The binder covered an exposed β-strand on the target, the loop that follows it, and a few residues on nearby strands and the C-terminal tail. The target was an ADF-H domain-containing protein from Tubulinosematidae (possibly just one domain of it), and the binder was a 72-residue minibinder. All structures and binding outcomes here were computed, not measured.

Target sequence: MSNNQTDHERIIAQEIIKTYQSFVEDIPRDYFDDLKIQLVTRSGAKNLLVIKINGNILNVIQQKPHKILMKLRSMFSNVLFFLVRDGGKSDSCDEFNYVPQSQKRIMYELWAKDICTPAIYEMRTTSVLNTGEKVDTVYISKLPEHDEDYLKAMEKVYNFLTGQTLLFKHISN

Starting binder: SILDRIRKASGDNLKVTQKGNDIRITVKRGILKKILPDELQEEADKYREITFEFKDDNGNEVTLHIKIEDDN

This is the structural model for those sequences.
């Protein structure tokens, strides 16, 4: 655990280690020092807690995400949780924003998939309206609650991470 | 699947071009509603082009480009 983390970041890192103990024993513990939490506030709706975590750890979590989500909901009330991979930046690289557009697209796609977990990412559409406006939509299935607010929360998290608009809609499976 | 719906709709008013996993179709708006999943039908009249990105049964990434022509 790193001294450059908040108490909440350390607590969440400890809970992840405890929850996935047998799966994370091969992952260097200092990878958890990069865990970051960002709060996204919303008017008239639950705030969103975005947890940025090393991709190797996130891959373990995503095998059984229910385990940690139950613990987080018991520890923190009145928020929605989104676990997403961190940017994967190297400590030796000072110019993170100098990233080729093709690499940004790959990261944005990974974030869209991270955001909708544990629901299933079924397909993505890019539509051109009669007005010429372009609309991007991700269709997901098996959302535990078919709550319109949760879909709007996903859109908000994507916009927070990328500065871009992506709609999320549920389809029946 | 949407691919199955395209195959069933193939014929008089459906032009299909395929290069690998890139499929391009041109379709009249009335026929488009026979192809689209029910969940996407509500907004079908708003679009002039739609691109779908999904995985087929083998896990291959497929891109389907639909160009929509007005019926008249």
């Amino acid at each position: 655990m790193s001294n450059n983390q908040t108490d909440h970041e350390r607590i969440i890192a400890q809970e992840i280690i405890k929850t996935y103990q047998s799966f994370v024993e091969d992952i260097p513990r200092d990878y958890f020092d990069d865990l970051k939490i960002q709060l996204v506030t919303r008017s008239g709706a639950k705030n969103l807690l975005v947890i940025k975590i090393n991709g190797n750890i996130l891959n373990v979590i995503q095998q059984k995400p229910h385990k940690i989500l139950m613990k987080l909901r018991s520890m923190f009330s009145n928020v929605l949780f989104f676990l997403v991979r961190d940017g994967g930046k190297s400590d030796s690289c000072d110019e993170f924003n100098y990233v080729p557009q093709s690499q940004k697209r790959i990261m944005y796609e990974l974030w869209a998939k991270d955001i909708c977990t544990p629901a299933i990412y079924e397909m993505r559409t890019t539509s051109v309206l009669n007005t010429g406006e372009k609309v991007d939509t991700v269709y997901i299935s098996k959302l535990p609650e078919h709550d319109e607010d949760y879909l709007k929360a996903m859109e908000k998290v994507y916009n927070f991470l990328t500065g871009q608009t992506l709609l999320f809609k549920h389809i029946s499976n | 699947s949407i691919l199955d719906r395209i195959r069933k709709a193939s014929g008089d008013n459906l032009k299909v071009t395929q290069k690998g996993n890139d499929i391009r179709i041109t379709v009249k708006r009335g026929i488009l509603k026979k192809i689209l999943p029910d969940e996407l039908q509500e907004e079908a009249d708003k679009y002039r082009e739609i691109t779908f990105e999904f995985k087929d049964d083998n896990g291959n990434e497929v891109t389907l480009h639909i160009k929509i022509e007005d019926d008249n």

In the starting model, the binder's third strand paired with the target's strand through backbone hydrogen bonds to R124, T126 and V128. Binder L40, Y47 and F52 added hydrophobic packing, while E43 and E53 formed salt bridges. Each variant was built on and compared with the best design so far, which I'll call the working design.

The first variant combined R29K and E39K, and predicted binding fell sharply. Binder loop residue R29 had only grazed target N130, whereas E39 had rested against I171 and hydrogen-bonded to the S172 backbone. The variant had no reliable docked arrangement. Reversing the charge at 39 may have disrupted that grip on the tail, but the two replacements could not be separated.

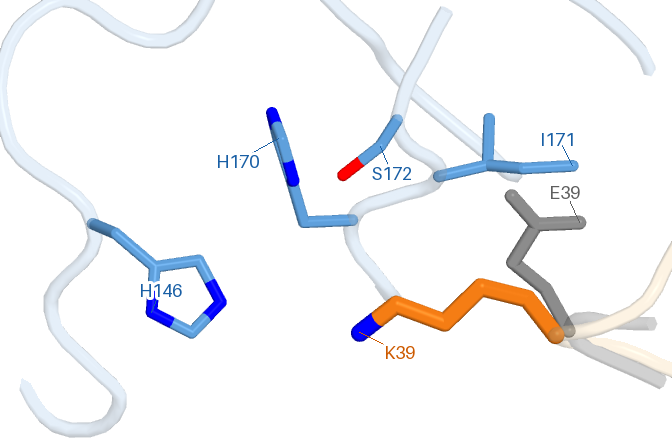
E39K near target H170, I171 and S172, with the old side chain gray, the new one orange and target residues blue. The close-ups each come from a single predicted structure, whose polar contacts are dashed; the text goes by what most predictions agree on, which may be fewer bonds.

Next came E43D with E53T, and the predicted call was reduced binding. In the binder's loop, the shorter D43 traded a salt bridge with target K169 for a hydrogen bond to Y139. On strand 3, T53 kept the backbone bond to target R124 but lost the salt bridge to R105, along with an unfavorable approach to E109. Binder I50 gained packing on T125. Either lost charge pair could have contributed.

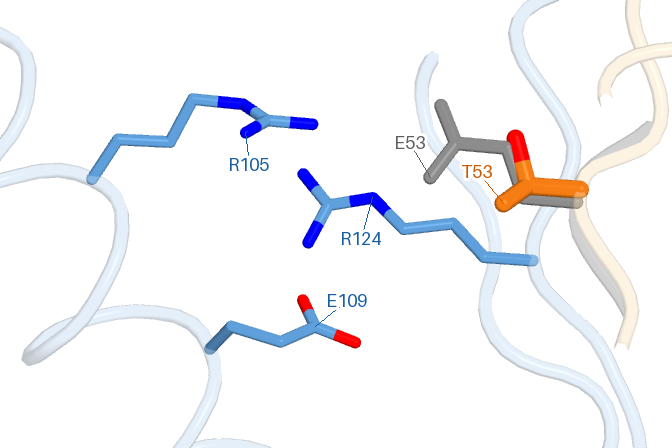
E53T beside target R105, E109 and R124.

In the model, E43R appeared to leave the binder worse at binding. The salt bridge to target K169 disappeared, and the arginine merely brushed L129 and V135. A positive side chain was probably a poor substitute for an acid facing a lysine.

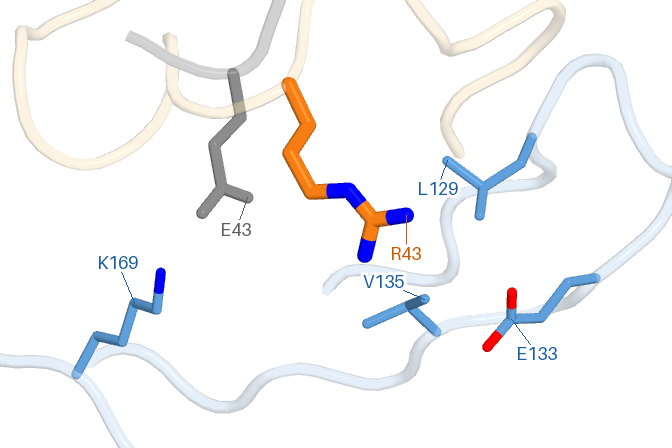
E43R among target L129, E133, V135 and K169.

Here's what L40M did: it raised predicted affinity. Leucine in this binder loop had lain against target M123 and Y139; methionine kept Y139 and contacted T125 instead of M123. Its longer, unbranched side chain may have fitted this patch more comfortably. This became the working design.

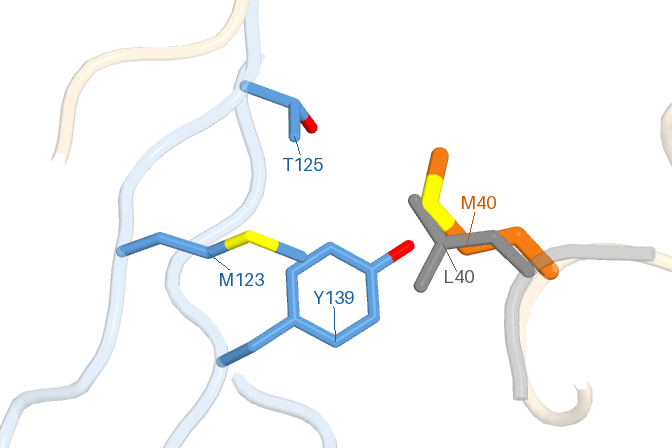
L40M with target M123, T125 and Y139.

For E49R, the predicted call was essentially no change. Both side chains on binder strand 3 leaned on target V128, and the backbone hydrogen bond to it survived. Neither contact needs a particular charge, which probably explains the tolerance. The working design kept E49.

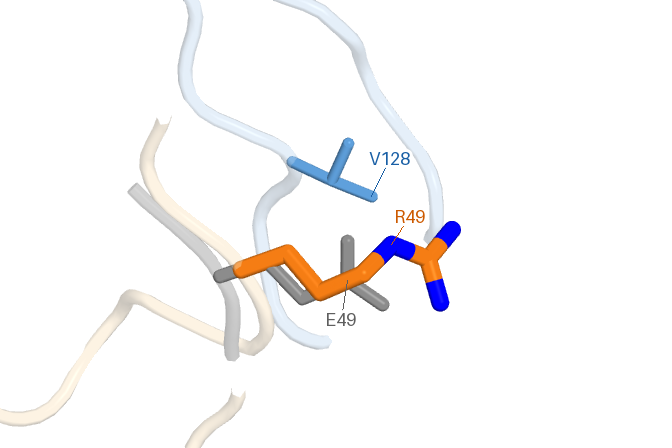
E49R next to target V128.

M40L together with D45L appeared to leave the binder far worse at binding in the model. No dependable complex emerged, so the new contacts could not be read. Previously, M40 had touched target T125 and Y139, and the backbone of loop residue D45 had bonded to N130. This sequence differed from the starting binder only by D45L, which implicated that replacement. Aspartate often stabilizes turns, and leucine may have upset the loop's shape.

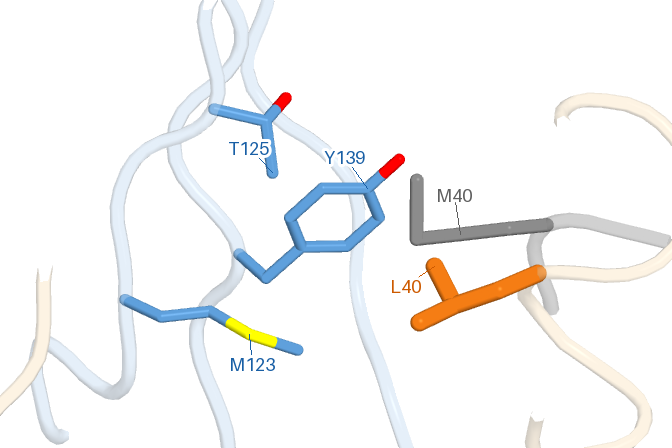
M40L with target M123, T125 and Y139.

Pairing R48K with T51I lowered predicted affinity. Both strand 3 positions kept their backbone bonds, to target V128 and T126 respectively, and each new side chain added packing on that same partner. The contacts therefore did not explain the loss.

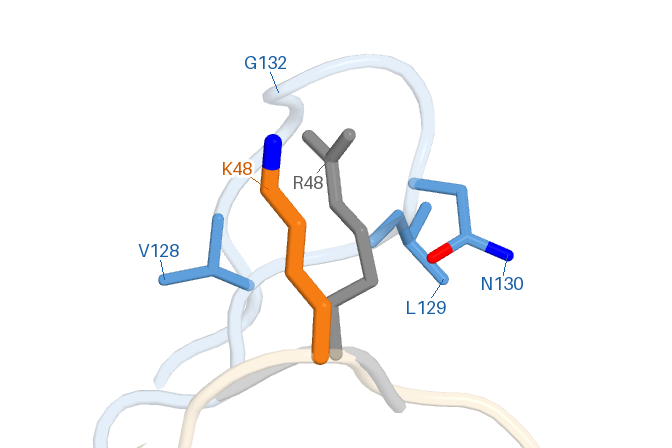
R48K near target V128, L129, N130 and G132.

E49R returned alongside I68V, and the predicted call was about the same binding. R49 preserved both interactions with target V128. Position 68, on binder strand 4, had no lasting target contact with either side chain. Neither replacement was kept.

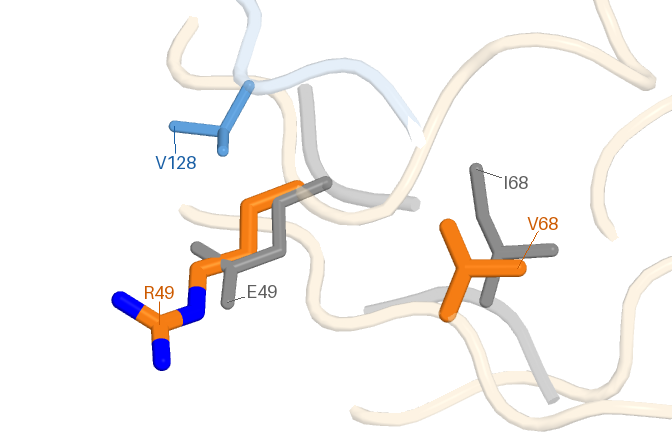
The E49R and I68V variant, with target V128 drawn.

With I6V and E49R, the modelled binder was again no better or worse. Position 6 sat in the first helix without a steady target contact, and R49 behaved as before at V128. Trimming a methyl group there seemed harmless, but the working design stayed as it was.

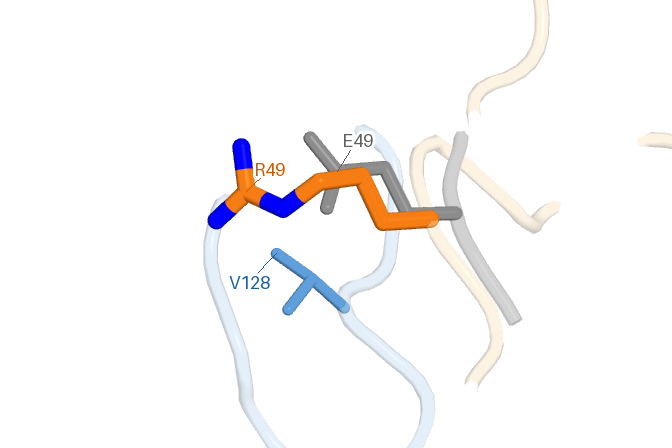
E49R against target V128.

R48K on its own left predicted affinity about unchanged and was not adopted. Lysine retained both the positive charge and the backbone bond to target V128. That suggested the earlier paired loss came from T51I, or from the combination, despite isoleucine's extra packing.

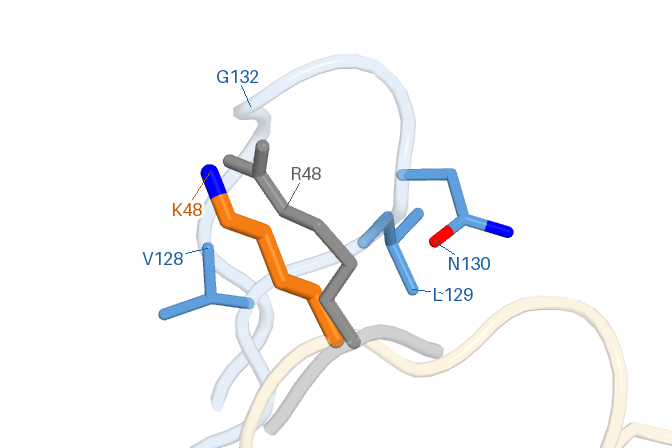
R48K with target V128, L129, N130 and G132.

For D70E, the prediction was no real effect on binding. This position near the binder's C-terminus made no persistent target contact before or after, so a longer acid had little to offer.

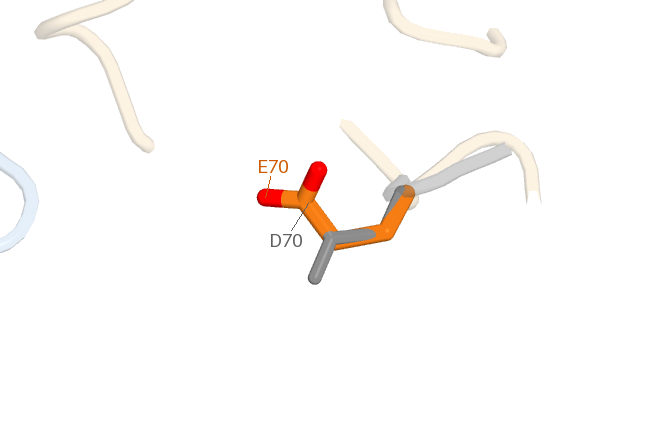
D70E, with no target residue close enough to draw.

In the model, E53K appeared to weaken binding. The backbone bond to target R124 remained, but the salt bridge with R105 was gone. Placing a positive charge near two arginines probably cost more than was gained by removing an acid from beside E109.

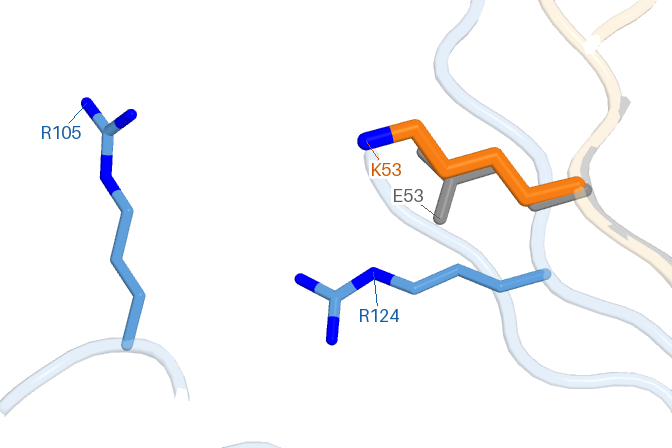
E53K near target R105 and R124.

K46Q with I50L kept predicted affinity roughly level. In the binder loop, Q46 preserved the backbone bond to target N130. On strand 3, I50 had only skimmed T125, T126 and S127, whereas leucine settled against S127. That brought no clear gain, and neither was carried forward.

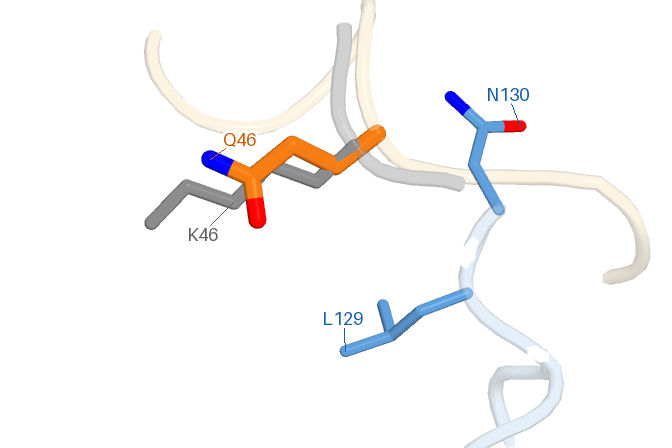
K46Q beside target L129 and N130.

The predicted call for D57K was little change. This binder loop position had no stable contact with the target as either an acid or a base, consistent with its indifference to charge reversal.

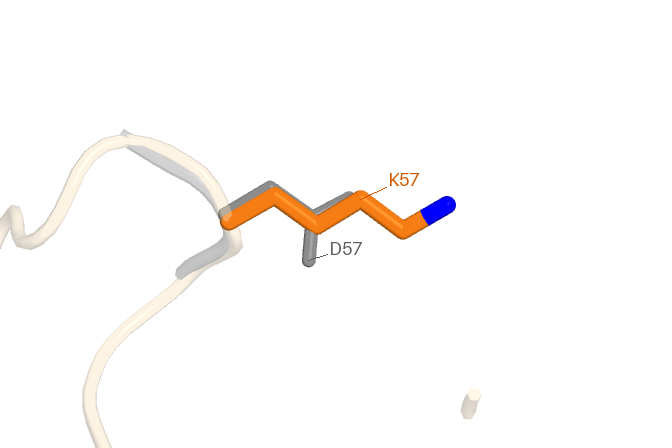
D57K, with no target residue within drawing range.

E53F appeared to leave the modelled binder neither better nor worse. Phenylalanine gave up the salt bridge to target R105 but kept the backbone bond to R124 and lay against that residue. Elsewhere, binder E39 gained a hydrogen bond to S172, and I50 packed on T125. These contacts, plus relief of the repulsion from E109, may have offset the lost charge pair. The salt bridge thus looked replaceable, although the working design retained E53.

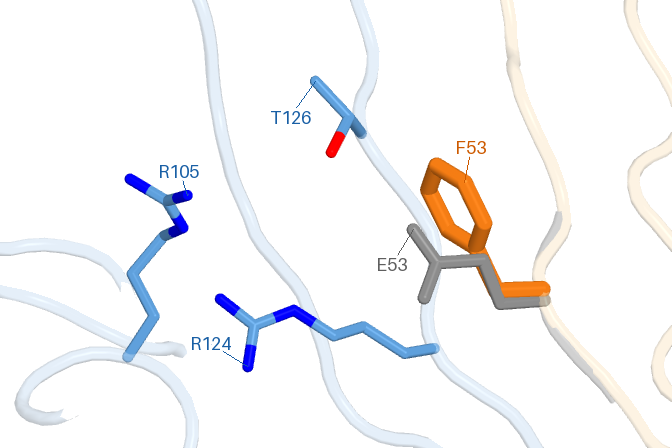
E53F among target R105, R124 and T126.

Combining I25V with R48K raised predicted affinity, and both entered the working design. Position 25, on binder strand 2, had no steady target contact either way, and K48 simply kept the backbone bond to V128. Since R48K alone had been neutral, the gain pointed to I25V or the pairing. A subtle shift in the binder's own packing was possible, but the contacts offered no explanation.

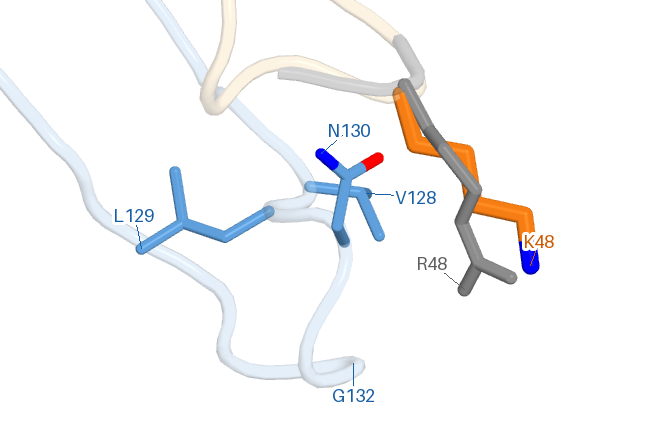
R48K alongside target V128, L129, N130 and G132.

On this new background, the predicted call for E49R was about the same binding. Its backbone bond and packing at target V128 persisted, and binder R29 picked up a hydrogen bond to N130 without a clear benefit. The replacement was not kept.

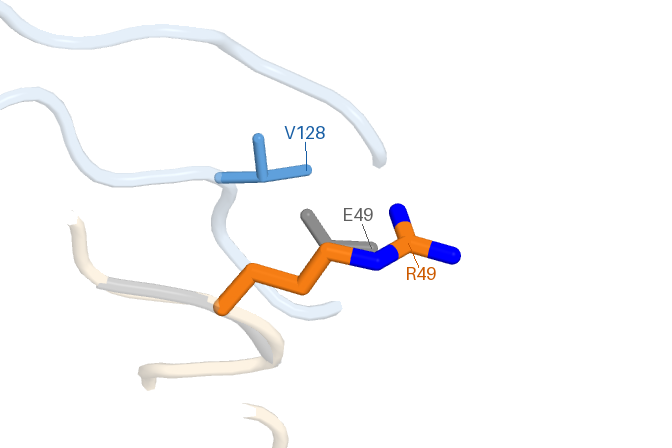
E49R and target V128.

The best design overall carried I25V, L40M and R48K. It was predicted to bind far better than the starting binder, with a confidently modelled interface.

Final binder: SILDRIRKASGDNLKVTQKGNDIRVTVKRGILKKILPDEMQEEADKYKEITFEFKDDNGNEVTLHIKIEDDN

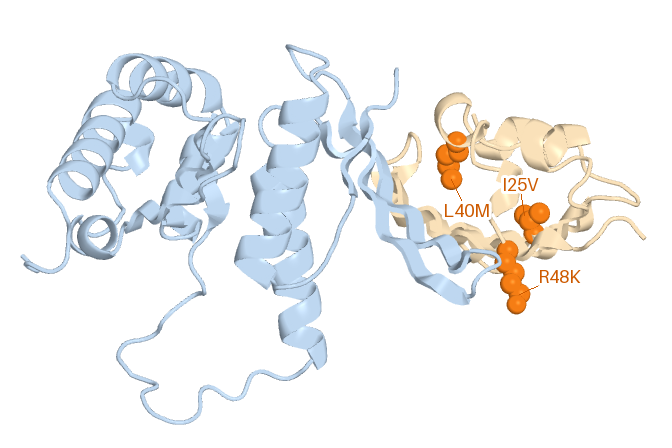
The whole final complex, with the target pale blue, the binder pale orange and side chains that differ from the start as orange spheres.

For this target, the predictions favored a continuous run of backbone pairing: binder 53 with target R124, 51 with T126, 48 and 49 with V128, and 45 and 46 with N130. Hydrophobic side chains supported it, with Y47 on target S127 and L129, F52 on M123 and T125, and F54 on M123. At binder 40, methionine against T125 and Y139 was preferred over leucine, and E39 held the target's tail at I171 and S172. Away from the interface, valine at 25 was favored in combination with K48.

Position 48 accepted either basic residue, 49 accepted either charge, and 53 accepted glutamate or phenylalanine. Glutamate remained the safest choice at 43, although neither starting salt bridge persisted in the final model. The predictions argued against arginine at 43, lysine at 53 and leucine in place of D45. They also advised caution with T51I, and with the pairs R29K/E39K and E43D/E53T, whose individual effects were unresolved.